Scientist: The target is a DUF6516 family protein from Bacillaceae.

Target sequence: MENRTYTDVHKLLLPADLPSILEEYKDIFENYGDIYGKDKVYPRMKLTSNLLSVLFPLIEHPVYGKTGLLAIEKYKDEKVTKYMYHWKIIIPKKGKHKQHISAWGNDPHDAKNTPPELQFKSEPHHHHHIPGDWNKRQDNWDVWTLDDAFRFVAHFIRNGEEYKPD

Starting binder: GRRFRRSDLERIAASAPNRDGEPLSPEEQETFVSLAVDLLRALAREPISLRAVREAMRKLRARFSDRGIMELFRYYAELQ

A model of the two together, with the target as the first chain:
């Protein structure tokens, strides 16, 4: 059976599908970073020939406060070879702390200091970091592109819904 | 990173196709270069404004192929 793959219909634009992302999700960005002042999340972007790192500030969530989606993509031959999409609390509501909400990547987590039981063994190492415990990982074939990550996150941001993993 | 040069943008415009895959006229090339300058300036802002980037890309996409926009991003990345 054919697995879902990231479509090649748009070709990989460096960076990623940034034009489409900025247009499609414009309703959930915290004013694109154009508002200055206290308690604002500012976008960050680093782009080189083989790396994109972008922080997308998102509109306030009733439970989490001000969050951001951090996208890190590494390129080879105009294709994404490594990725990390990290939805995290940047400016928490009072009495809360910064923490990740959900994250997806393809890092094998096989560094020599990683205990064997925490190493991700499947190929191509697509995985999801479960909220509340960065070391809890599971296979992930639903979120492996920037658009997939935004589709997931946008649901919760648009509806004000707290993510409660099964 | 290095500052961008208009002559480099003119070279990109000279080889960029329109939305039908045809070469750009001299007038279209000048428009492409003008909008490319806007995009590169938006990308270089500190802090970056994602609104400025989106608007610059929207203007380029309205008239020119995504290949031209991709070449502008490649050029920008090479300057870094």

Colleague: Every structure and effect on binding here is a computational prediction, not a measurement.

Scientist: Would D66M/F73Y make the binder better?

Colleague: Probably not; it looks far worse, with no reliable placement on the target. In the parent, D66 grazes target L13, while F73 rests against target P15, L18 and L47. An added hydroxyl may suit that nonpolar patch poorly, but either edit could be responsible.

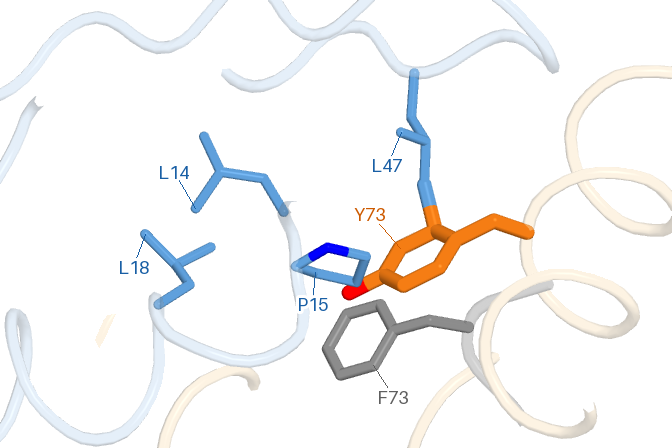
F73Y near target P15, L18 and L47, with the old side chain gray, the new one orange and target residues blue. Only one of the repeated predictions is pictured each time, with dashes for its possible hydrogen bonds; a bond that most other predictions lack is treated as absent in the text.

Scientist: Would I48D/M70F help or hurt the interaction?

Colleague: Hurt, badly, by the prediction. The parent's loop residue I48 lies against target P43 and M45, and M70 meets target L13. The variant has no dependable binding position. Putting a charge against nonpolar groups is a plausible cause, though the bulkier F70 could contribute.

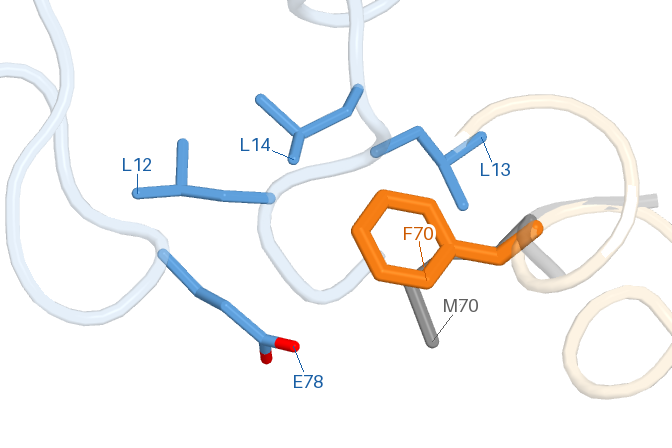
M70F laid onto the parent's pose, near target L12, L13 and L14.

Scientist: Is G1R/I48S predicted to improve on the parent?

Colleague: No, it's a large step backward, again without a convincing complex. Binder G1 has no steady target contact, so suspicion falls on serine, which is small and polar where isoleucine covers target P43 and M45.

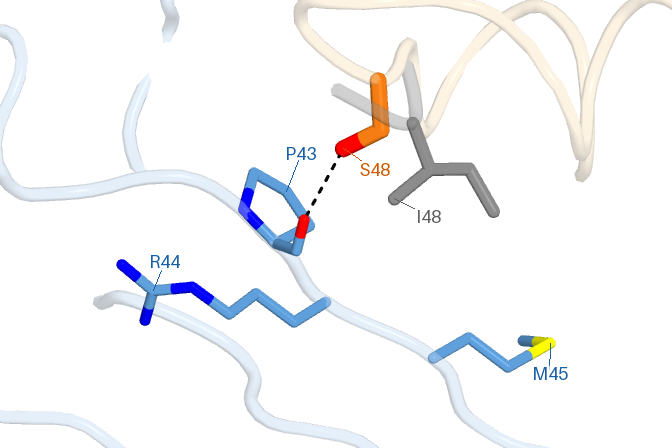
I48S near target P43, R44 and M45.

Scientist: Say whether R74N hurts or helps binding.

Colleague: It's predicted to hurt. Binder R74, in helix 4, forms a salt bridge with target E78. The shorter, neutral asparagine holds no steady contact, and binder F73 also loses target L18, suggesting that the arginine helps seat this helix.

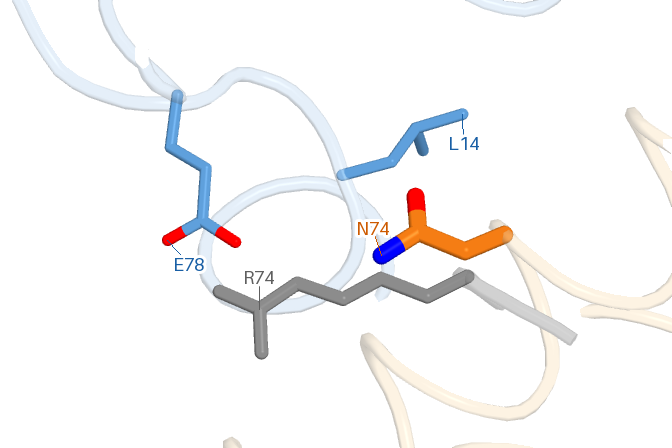
R74N near target L14 and E78.

Scientist: Would V53A make a better binder?

Colleague: Probably not; it looks much worse. Binder V53, in helix 3, presses against target L22, and with alanine the binder can't be placed reliably. Removing just two methyl groups apparently costs important hydrophobic packing.

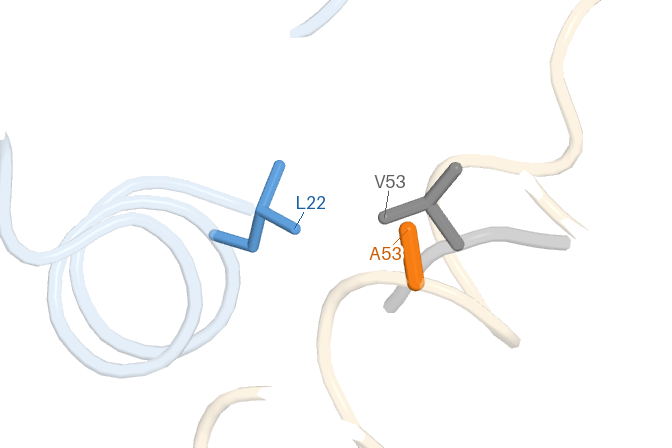
V53A beside target L22.

Scientist: Would F73T/A77G help or hurt?

Colleague: Help, the prediction says, so this becomes the parent. T73 keeps target L47 but gives up P15 and L18, while G77 only brushes target L47 and T48. Binder L50 gains target F29, binder S49 loses its hydrogen bond to target D34, and binder R51 and R54 leave target Y32. Smaller side chains on helix 4 may let the binder settle differently, but neither edit can be credited alone.

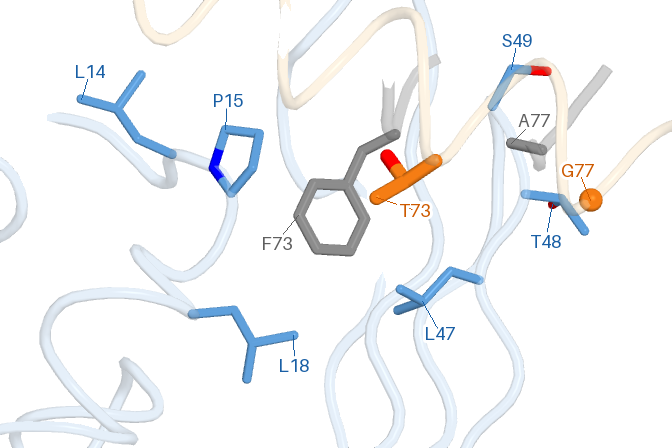
F73T/A77G near target P15, L18, L47 and T48.

Scientist: Is Y76H expected to be an improvement?

Colleague: Yes, and it carries forward. Tyrosine and histidine at this helix 4 position both make only glancing contact with target L47, so the contacts don't explain the gain.

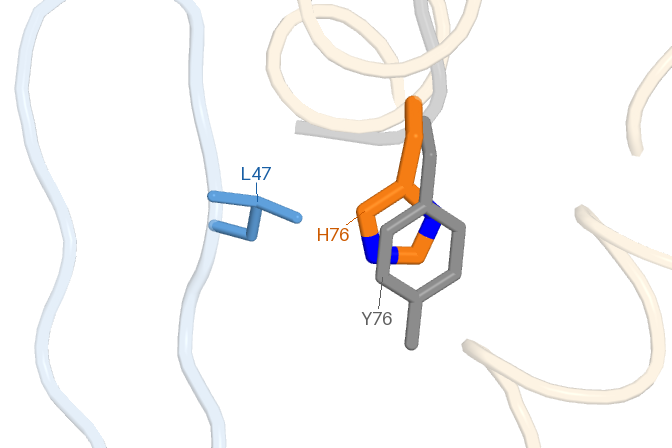
Y76H beside target L47.

Scientist: Does L50E/R51K hurt or help?

Colleague: It's predicted to hurt severely, leaving no credible complex. In helix 3 of the parent, L50 nestles among target L22, F29, P43 and F56, and R51 pairs with target D34. Lysine keeps the positive charge, so glutamate in that hydrophobic pocket is the likelier culprit.

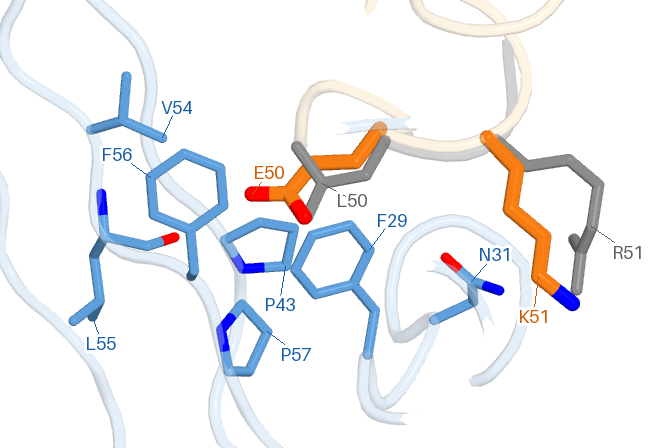
L50E/R51K laid onto the parent's pose, near target F29, N31, P43 and F56.

Scientist: Would R61H make the binder better?

Colleague: Probably not; it looks far worse. Binder R61 forms a salt bridge with target D17, lies against P19 and hydrogen-bonds to S20. Histidine merely skims target A16, and binder R58 loses target E23. The shorter, mostly neutral ring seems unable to replace those contacts.

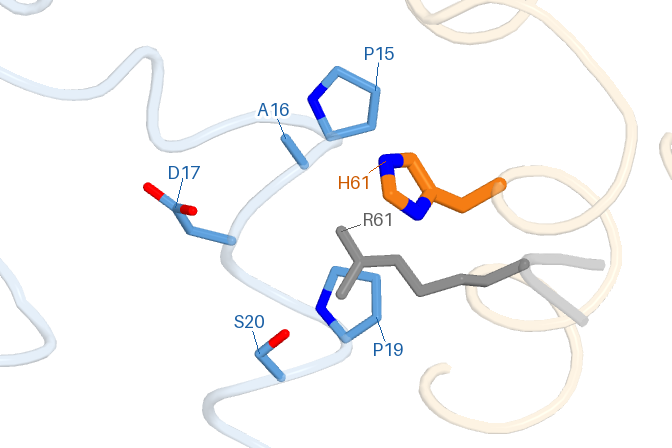
R61H near target A16, D17, P19 and S20.

Scientist: Would L50Q help or hurt the interaction?

Colleague: Hurt, heavily, according to the prediction; no trustworthy placement remains. This edit isolates binder position 50. Even an uncharged polar group appears unwelcome among target L22, F29, P43 and F56, presumably because it sheds water without finding good hydrogen-bond partners.

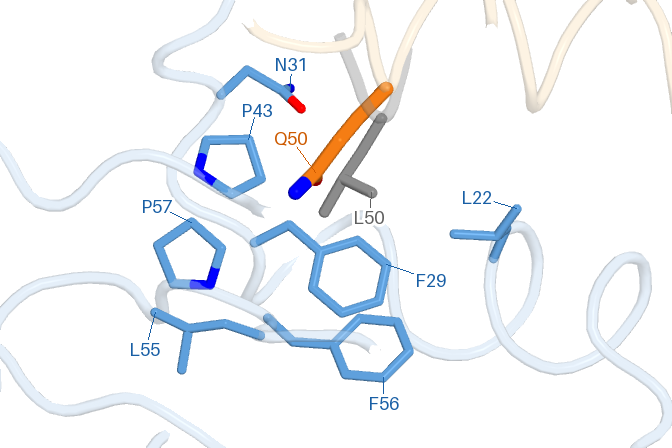
L50Q laid onto the parent's pose, near target L22, F29, P43 and F56.

Scientist: Is R54Y/G77A predicted to beat the parent?

Colleague: No, it falls far behind. Binder R54 touches target L22, E23 and K26, forming a salt bridge with E23. Tyrosine trades that bridge for a hydrogen bond and touches target Y32 instead of K26. A77 sits more firmly against target T48, while binder V53 loses target L22 and binder R58 loses target E23. The two edits' effects can't be separated.

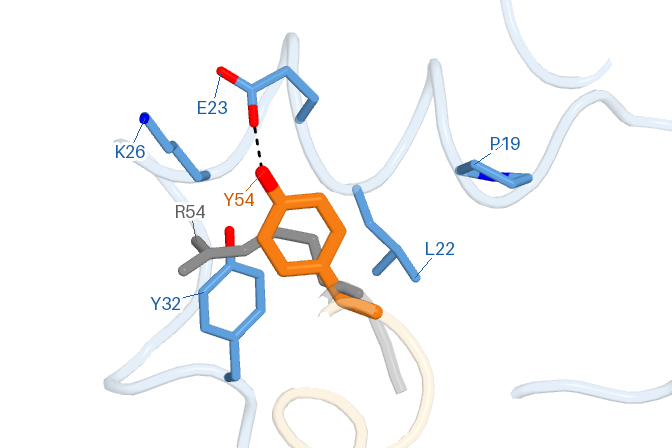
R54Y near target L22, E23, K26 and Y32.

Scientist: Say whether V37A/G77A hurts or helps.

Colleague: It's expected to hurt a great deal. Binder position 37, in helix 2, has no steady target contact either way, while A77 again meets target T48. Two poor results sharing G77A suggest its methyl group is unwelcome, though V37A could disturb the binder's own fold.

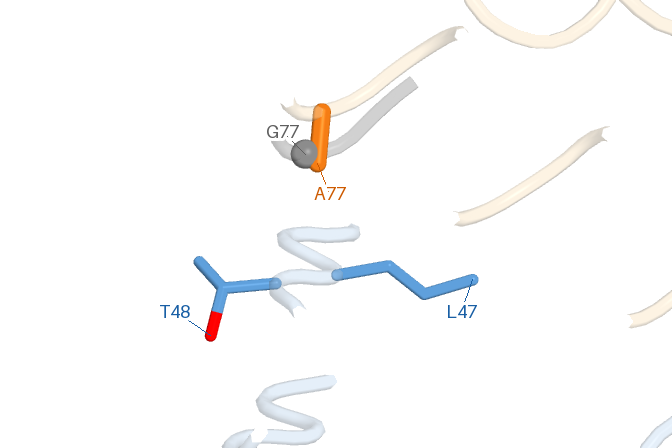
G77A near target L47 and T48.

Scientist: Would M57W/R61Y make a better binder?

Colleague: Probably not; it looks unchanged, so the parent stays. W57 keeps methionine's contacts with target L18 and P19 and adds L22. Y61 retains target P19 but loses the polar links to D17 and S20. Binder Q80 gains target T48, and binder R51 loses its bridge to target D34. Extra hydrophobic packing may offset the losses, so arginine at 61 isn't indispensable.

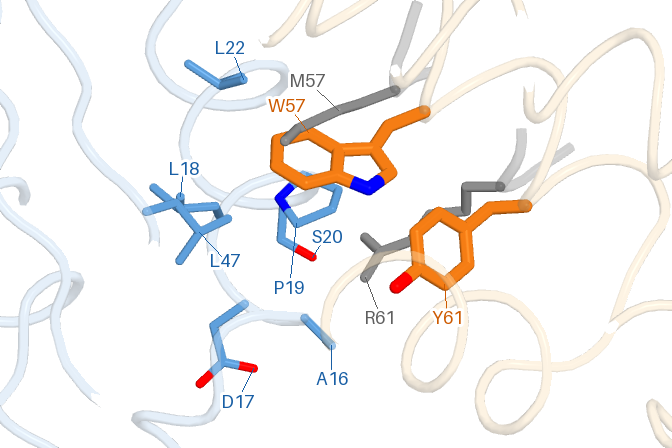
M57W/R61Y near target D17, L18, P19, S20 and L22.

Scientist: Would I48T/L50M help or hurt?

Colleague: Hurt, greatly, in the prediction. T48 hydrogen-bonds to the backbone of target M45 and still touches that residue, but loses P43 and R44. M50 leaves leucine's pocket for target M45, and binder V53 loses target L22. Binder L43 and E46 gain target M45 and Y42, respectively, which apparently can't make up for the vacated pocket.

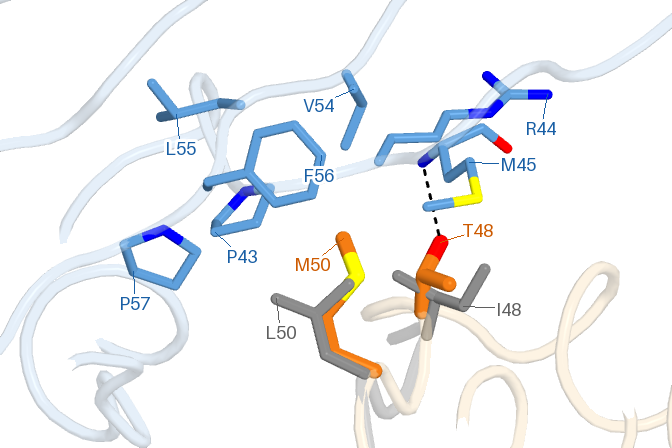
I48T/L50M near target P43, R44, M45 and F56.

Scientist: Is R45Y/H76L expected to improve on the parent?

Colleague: No, it's a major setback, with no reliable complex. The parent's loop residue R45 hardly reaches target D34, and H76 only grazes target L47. Such light contacts don't explain the result.

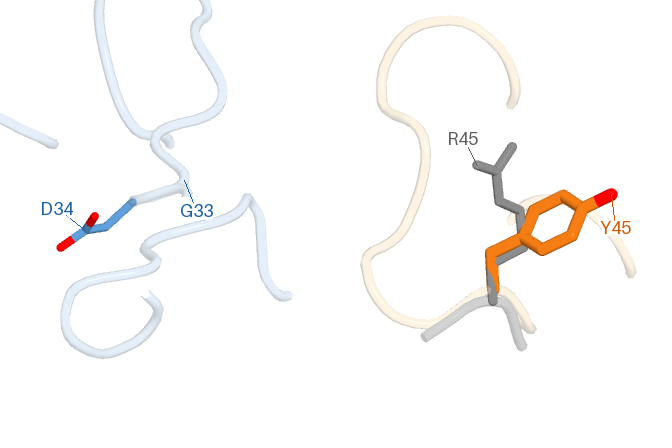
R45Y near target G33 and D34.

Scientist: Does R54K/R67V hurt or help?

Colleague: It's predicted to hurt sharply; the binder finds no convincing position. The parent's R54 bridges to target E23, while R67 brushes target E78. Lysine preserves the charge at 54, but that doesn't secure this pair. Valine, a poor helix former, might also unsettle helix 4.

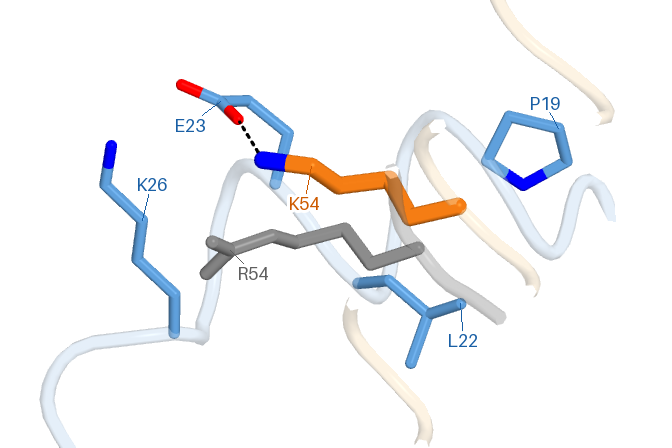
R54K near target L22, E23 and K26.

Scientist: Would R54S make the binder better?

Colleague: Probably not; it looks about the same and isn't kept. Serine touches only target L22, and binder R58 loses target E23. The salt bridge at 54 therefore seems dispensable, perhaps because arginine also sits near the positive target K26. Losing that bridge alone is unlikely to explain the earlier setbacks.

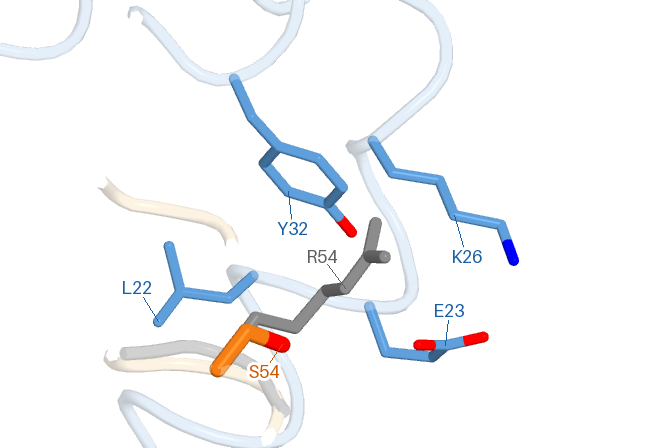
R54S near target L22, E23 and K26.

Scientist: Would A16V/I48L help or hurt?

Colleague: Help, by the prediction, and both edits are kept. Binder loop position 16 has no steady target contact before or after. L48 touches target P43, R44 and M45 just as isoleucine does, while binder R51 loses its bridge to target D34. Leucine may fit better, but the contacts don't show why, or which edit matters.

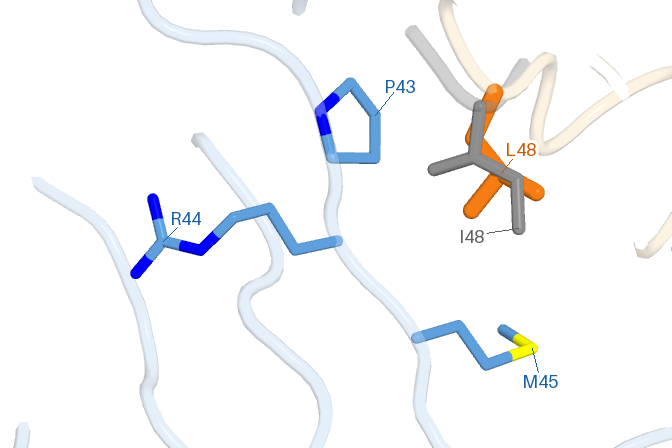
I48L near target P43, R44 and M45.

Scientist: Which design is best overall?

Colleague: The one carrying A16V/I48L/F73T/Y76H/A77G, predicted to be far better than the start, with a confidently modelled interface.

Its sequence: GRRFRRSDLERIAASVPNRDGEPLSPEEQETFVSLAVDLLRALAREPLSLRAVREAMRKLRARFSDRGIMELTRYHGELQ

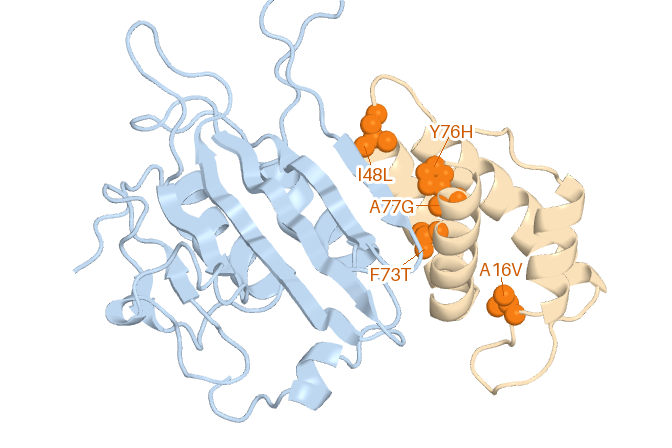
The whole final complex, with the target pale blue, the binder pale orange and side chains that differ from the start as orange spheres.

Scientist: What does this target want from a binder?

Colleague: The predictions favor a hydrophobic center: binder L48 against target P43, R44 and M45, L50 among target L22, F29 and P43, V53 on target L22 and M45, and M57 over target L18 and P19. They disfavor shrinking 53 or putting polar residues at 50, and probably at 48.

At the edge, they favor binder R61 reaching target D17 and S20 over histidine, although tyrosine is tolerated alongside W57. Binder position 54 accepts serine. On helix 4, they favor the small T73 and G77 together near target L47, plus H76, and caution against restoring A77. Binder R74 is preferred to asparagine, though in the best design it touches target S49 rather than bridging to E78.